The target was UDP-N-acetylglucosamine kinase from Actinomycetes, possibly just one domain of it. The site was a β-strand edge with its neighbouring helices and loops, approached here by a 68-residue minibinder.

Target sequence: MIDPVEVERYRLSEAENQRIFRERIVPDLLEGRTPQETPTVVFLVGQPGAGKSKVTEMVATALNRHGGFADIDSDLYKPYHPTYDALMAQDDTLMAAYTRADGRAWMAQAEEYVRSYGLHAIIQETSQNAQAVEDKMRAYRQSGARIEGLFMGVPKALSDQGIVNRYFEQLADRG

Starting binder: MRRPRRRVYAVEPGDLSPEAQRIVDEAEEELRRAGDLLQRIKALLDFQLRQAEKGSAPVIFVFRWEDE

Backbone model:
């Protein structure tokens, strides 16, 4: 059972959270992409196992032809928590619970970085709250981005074969 | 602010199957009935979840935010 008091004890101070973002996450995951006059921000919305990795690869290939992109995926940020490795060794359910708040804070900082630098981005959207999704899309739109959403209704039992490439051809050509 | 029509793609080898086309047609009808952006996003979230749990063919909706 996850104890809320224990979850709070693992939460980093705001200063430590921001220092890890600035000193490790930015150099590792966000620097080196080319600012765009009109960035394209692609929301990937789908259930685990819905072929999301394959679609991510196809979008990434297209965006890498046009200056790179930021991958906004909470699973990329959680390992930066100082206790992540120890928690994973014990119980990955504890890992998720104890790193959630700091992971969300890093996600928000990464999204602000993307908006302020005008980067192409792939947003690994996991929310089922329509208002939260709209708010995030609107924030990117207000920062000057072109918004695209791939809402993946792929049955969990099916393989991820046979992805139709028409969308990706347009994305790759656009520049 | 309004959104134009969105393109929809099925995830499968070759052309869309009749079932995939039916799923696309039904989803587009639901989106046509949505009155604003929030309702359209809700419809898309509901659709992708329902297809993930109960669908028999892969479908990916492409949503684009455009000014019109």
């Amino acid at each position: 059972m996850i104890d809320p008091v224990e979850v709070e004890r693992y939460r980093l101070s705001e200063a430590e959270n921001q220092r890890i973002f600035r000193e490790r996450i930015v150099p590792d995951l966000l620097e080196g992409r080319t600012p765009q006059e009109t960035p394209t921000v692609v929301f990937l919305v789908g259930q685990p196992g819905a072929g999301k990795s394959k679609v991510t690869e196809m979008v990434a290939t297209a965006l890498n032809r046009h200056g790179g992109f930021a991958d906004i995926d909470s699973d990329l940020y959680k390992p930066y928590h100082p206790t992540y490795d120890a928690l994973m060794a014990q119980d990955d359910t504890l890992m998720a619970a104890y790193t959630r708040a700091d992971g969300r804070a890093w996600m928000a900082q990464a999204e602000e970085y993307v908006r302020s630098y005008g980067l192409h981005a792939i947003i690994q959207e996991t929310s089922q709250n329509a208002q939260a999704v709209e708010d995030k899309m609107r924030a990117y739109r207000q920062s000057g981005a072109r918004i695209e959403g791939l809402f993946m209704g792929v049955p969990k039992a099916l393989s991820d074969q046979g992805i139709v490439n028409r969308y990706f051809e347009q994305l790759a050509d656009r520049g | 602010m309004r959104r134009p029509r969105r393109r929809v793609y099925a995830v499968e080898p070759g052309d869309l199957s009749p079932e995939a086309q039916r799923i696309v047609d039904e989803a587009e009808e639901e989106l046509r009935r949505a009155g604003d952006l929030l309702q359209r996003i809700k419809a898309l979230l509901d659709f992708q979840l329902r297809q993930a749990e109960k669908g028999s063919a892969p479908v990916i909706f492409v949503f684009r935010w455009e000014d019109e």

The binder's second strand paired with target I147 through G153, while its second helix lay against target Q128, A130, E134 and F151. All structures and changes in binding below came from computation, not measurement. Every replacement was in the binder, and each mutant was compared with the baseline, meaning the best design up to that point.

## Mutant 1: P13F, F63L and W65F

Loop residue P13 only grazed target Q161 and G162. Strand residue F63 lay against target M137, G149 and F151, and loop residue W65 against target M137, R138, R141 and I147. Once these replacements were introduced, the binder was predicted to bind more tightly, and it became the baseline.

F13 reached target L158, I163 and F168. L63 and F65 kept their predecessors' packing partners, although the backbone hydrogen bond from position 65 to target I147 was absent in this model. The new hydrophobic contact at 13 was a plausible contributor, but the three effects could not be separated.

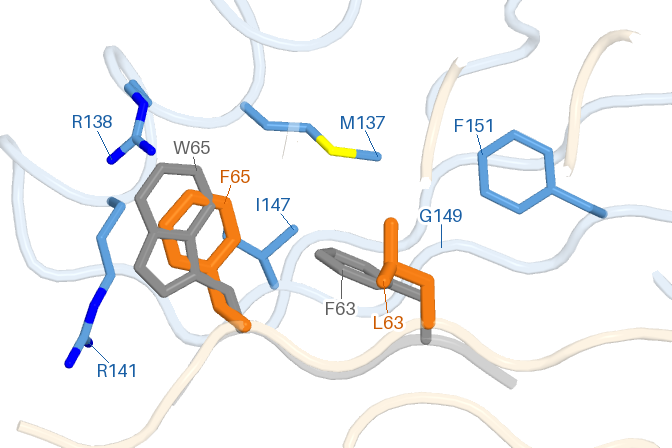
F63L and W65F beside target M137, R138, R141, I147, G149 and F151, with old side chains gray, new ones orange and target residues blue. Each close-up shows one of several predicted models, with close polar atoms joined by dashes; the text counts only contacts that most of the models share.

## Mutant 2: A52E

A52, in the second helix, rested on target Q47. With A52E included, the binder was expected to outbind the baseline, so the replacement was kept.

E52 had no consistent target contact, which left the gain unexplained. Glutamate may simply have suited a water-exposed position near the positively charged target K156.

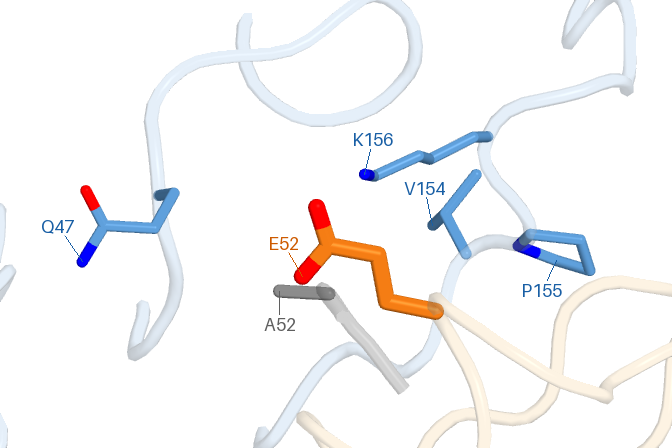
A52E with target Q47, V154, P155 and K156.

## Mutant 3: F13M

In the baseline, the F13 ring sat against target I163. In the F13M variant, the modelled association was far weaker, and F13 stayed.

M13 merely brushed target I163 and N165. Methionine is hydrophobic too, but its flexible chain probably could not stand in for a broad, rigid ring.

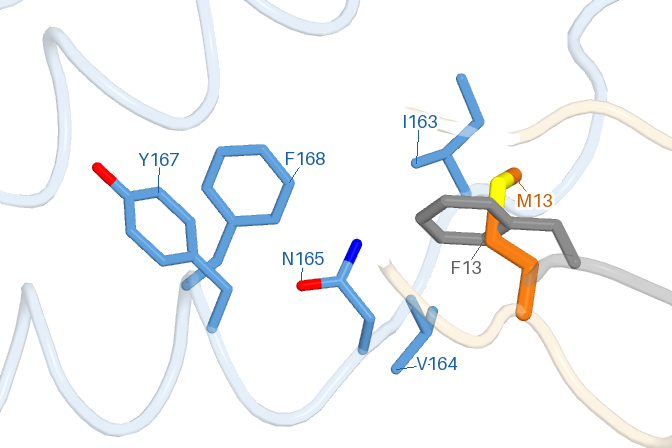
F13M with target I163, V164, N165, Y167 and F168.

## Mutant 4: E52I

Helix residue E52 had no regular partner on the target. Relative to the baseline, E52I made the predicted interaction much weaker.

I52 lightly touched target G153, V154 and P155, and binder G55 gained a backbone hydrogen bond to target K156, so lost contacts were no explanation. As with alanine, a nonpolar side chain seemed to suit this spot less well than glutamate.

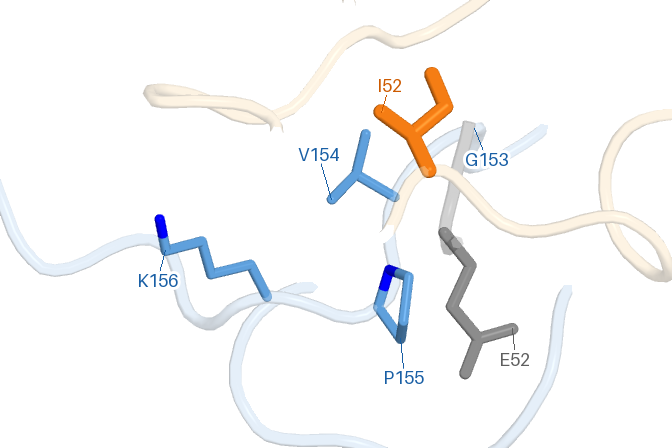
E52I with target G153, V154, P155 and K156.

## Mutant 5: L38D

L38, in the second helix, leaned on target A130, Q131 and E134. The L38D variant was judged likely to bind far less avidly than the baseline.

No reliable binding pose emerged. Aspartate presumably gave up leucine's nonpolar packing while bringing a negative charge close to target E134.

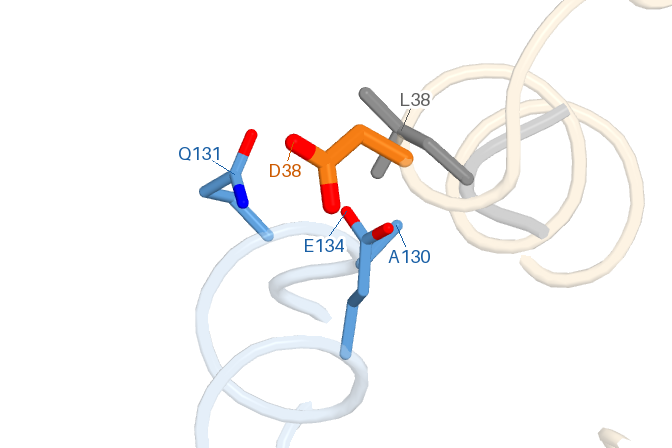
L38D laid onto the earlier design's pose, with target A130, Q131 and E134.

## Mutant 6: L63A

L63 made a backbone hydrogen bond to target G149 and side-chain contact with target F151. Carrying L63A, the design was predicted to be a much weaker binder.

The model could not place it with confidence. Alanine can make the same backbone bond, so the likely problem was the hydrophobic volume lost beside target F151.

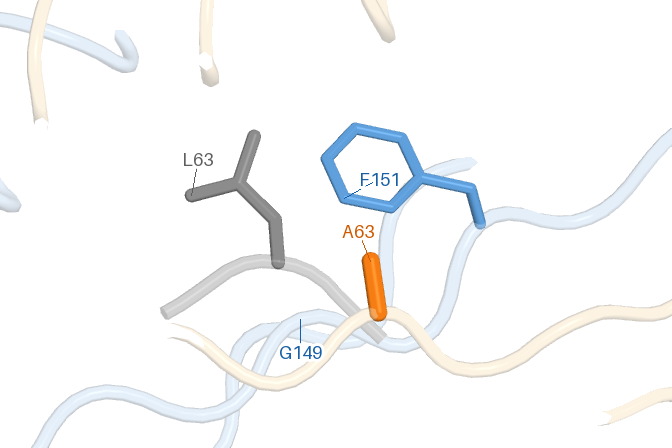
L63A with target G149 and F151.

## Mutant 7: L45R

Helix residue L45 nestled against target Q128, A130 and F151. Once L45R was introduced, computed binding became far weaker.

The arrangement of the complex was uncertain. A long, charged arginine probably could not fit this largely nonpolar spot without being stripped of water.

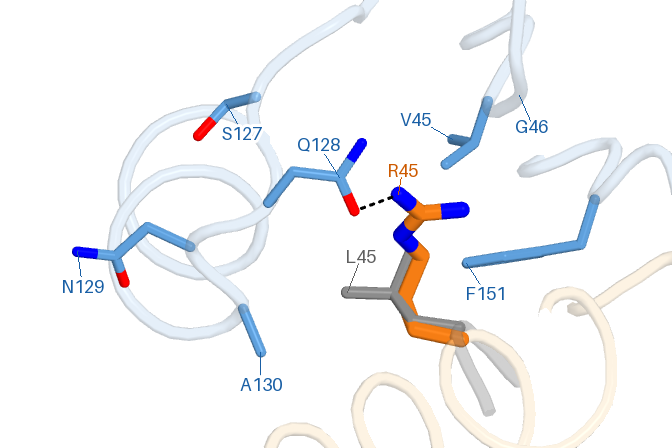
L45R with nearby target residues including Q128, A130 and F151.

## Mutant 8: F61Y

F61, in the middle of the pairing strand, hydrogen-bonded to target F151 through its backbone. With F61Y included, the binder was expected to fall far short of the baseline.

There was no trustworthy pose to inspect. Tyrosine adds only a hydroxyl, which suggested that the ring occupied a snug, nonpolar space with no room or partner for that group.

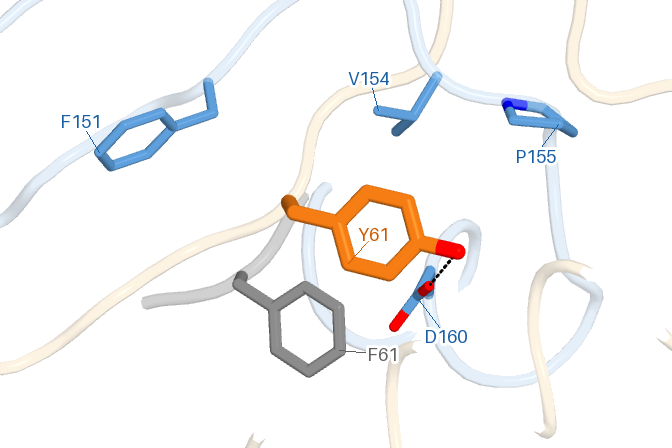
F61Y with target F151, V154, P155 and D160.

## Mutant 9: L37A, Q48V and L63D

In the helix, L37 touched target E134, while Q48 hydrogen-bonded to the backbone of target V45 and M152 and lay against target F151. L63 also met target F151, from the strand. In this triple variant, predicted binding was much weaker than in the baseline.

No dependable complex resulted. Each replacement could have hurt: alanine shed bulk, valine could not make glutamine's side-chain hydrogen bonds, and aspartate put charge at a hydrophobic position. Their individual shares remained unknown.

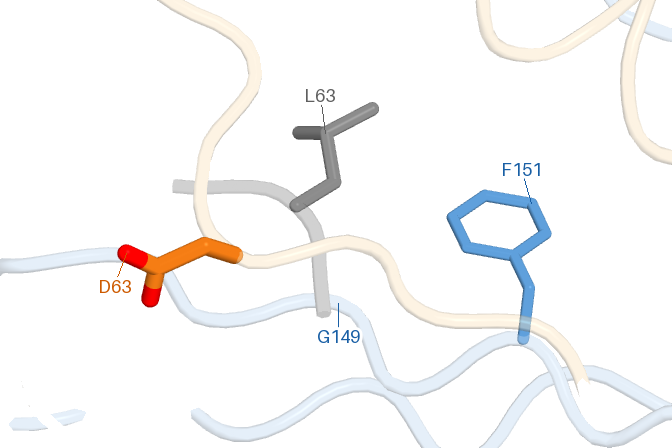
L63D laid onto the earlier design's pose, with target G149 and F151.

## Mutant 10: Q51N, L63F and R64S

Helix residue Q51 touched target G153 and hydrogen-bonded to its backbone. On the strand, L63 contacted target F151 and R64 formed a salt bridge with target E148. Relative to the baseline, these replacements made the modelled interaction far weaker.

The pose was again unresolved. Phenylalanine had fitted at 63 in the starting design, so the shorter reach at 51 or the removed salt bridge seemed likelier causes, though neither was tested alone.

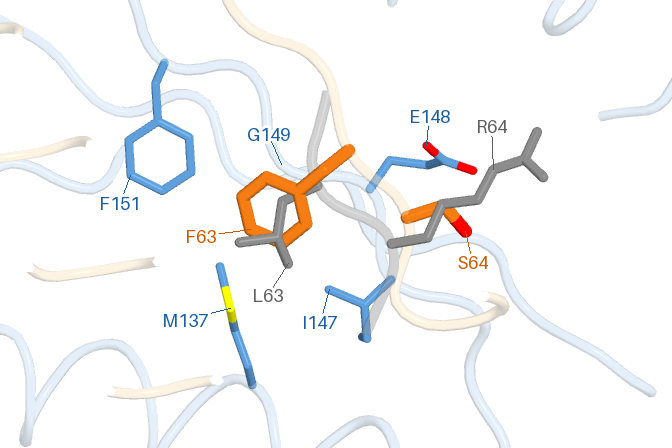
L63F and R64S with target M137, I147, E148, G149 and F151.

## Mutant 11: F61V

F61 paired with target F151 backbone to backbone. The F61V variant was predicted to bind less avidly than the baseline.

V61 kept that bond, but binder F47, Q48 and I60 lost packing with target G153, F151 and M152, respectively. New contacts from binder Y9 and V11 apparently did not compensate. Valine may have been too small to support the surrounding interface.

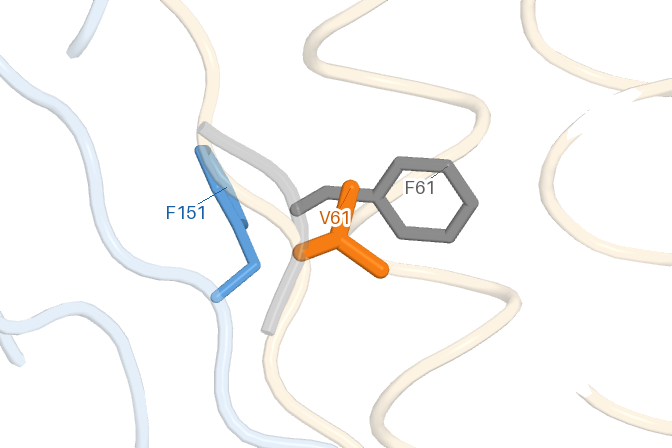
F61V with target F151.

## Mutant 12: Q51M

Q51 lay over target G153, hydrogen-bonding to its backbone. Carrying Q51M, the design was computed to be a stronger binder, and it became the baseline.

M51 still covered target G153, without the hydrogen bond. Glycine leaves a flat, open surface, and a long nonpolar chain there was perhaps worth more than a bond that competed with water.

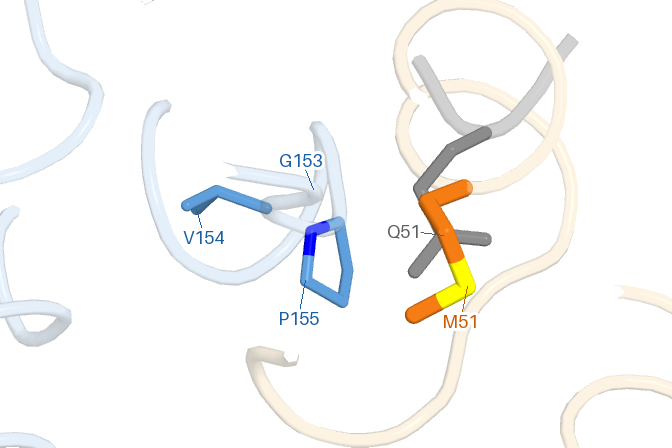
Q51M with target G153, V154 and P155.

## Mutant 13: F13P, Q21E and V59A

In this baseline, F13 rested on target Y167 and F168. Q21, in the first helix, had no lasting target contact, and strand residue V59 shared a backbone hydrogen bond with target G153. Once the three replacements were introduced, the binder was expected to bind far more weakly.

Neither P13 nor E21 engaged the target steadily. A59 kept its backbone bond, while binder F65 lost its own to target I147. Removing the ring at 13 was a plausible cause, consistent with F13M, but alanine's poorer strand preference could also have mattered.

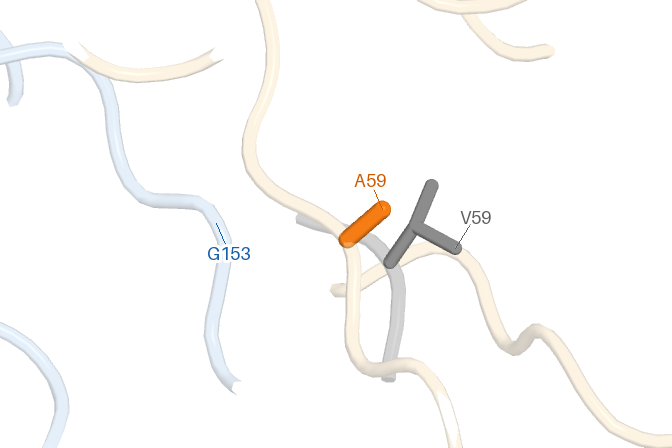
V59A with target G153.

## Mutant 14: F61L

F61 still held its backbone bond to target F151. With F61L included, predicted binding tracked the baseline closely, and F61 was retained.

L61 preserved the bond, although binder I41 and K42 slipped away from target F151 and A130, respectively. Taken with the tyrosine and valine results, this suggested that the position needed a fairly large, wholly nonpolar side chain, aromatic or otherwise.

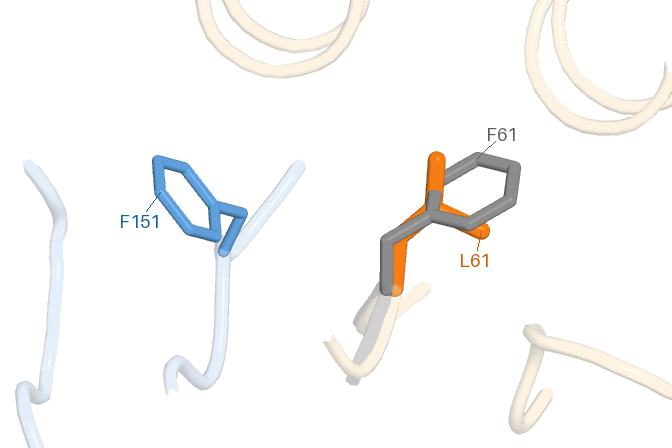
F61L with target F151.

## Mutant 15: V62R

Strand residue V62 only skimmed target E148, G149 and L150. In the V62R variant, modelled binding was about as strong as in the baseline, which stayed unchanged.

R62 settled against target L150 but formed no salt bridge with target E148. Its charged tip could probably remain in water, at little cost or benefit.

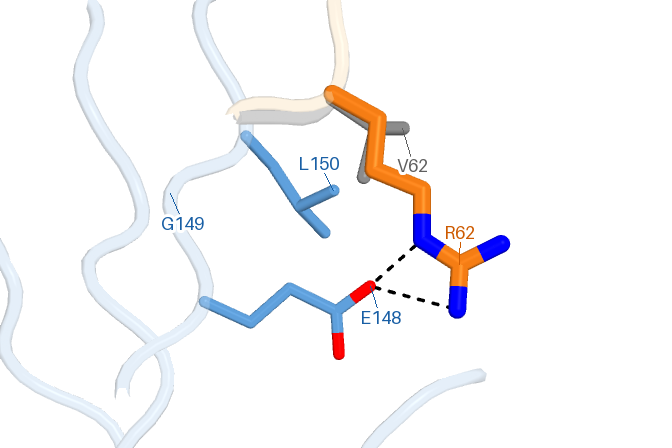
V62R with target E148, G149 and L150.

## What the predictions favored

The best design was mutant 12, carrying P13F, Q51M, A52E, F63L and W65F. It had a confidently modelled interface and far better predicted binding than the start.

Final binder: MRRPRRRVYAVEFGDLSPEAQRIVDEAEEELRRAGDLLQRIKALLDFQLRMEEKGSAPVIFVLRFEDE

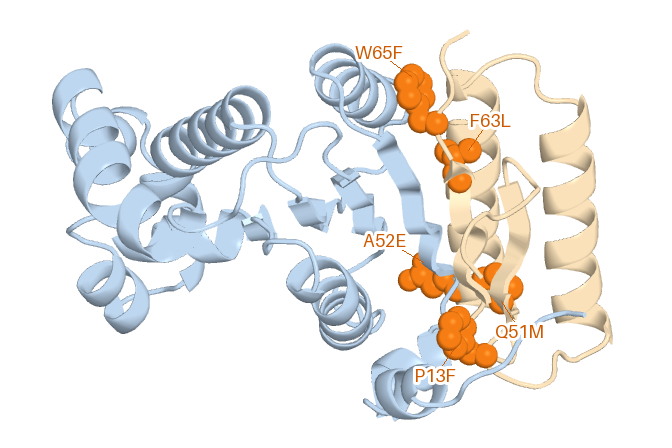
The whole final complex, with the target pale blue, the binder pale orange and side chains that differ from the start as orange spheres.

The predictions favored a strand whose backbone paired binder positions 59, 61, 63 and 65 with target G153, F151, G149 and I147. That pairing needed hydrophobic support, with phenylalanine or leucine at 61 and 63, while 62 accepted valine or arginine. Along the binder's helix, they favored leucine at 38 and 45, methionine at 51 and glutamate at 52, which met target K156 in the final model. Phenylalanine suited binder position 13, beside target Y167 and F168.

Binder Q48 kept its hydrogen bonds to the target backbone, and binder R64 and D67 formed salt bridges with target E148 and R141, though none was tested alone. The changes to avoid, by these predictions, were charge at binder positions 38 or 45, small side chains at 61 or 63, tyrosine at 61, isoleucine at 52 and loss of the ring at 13.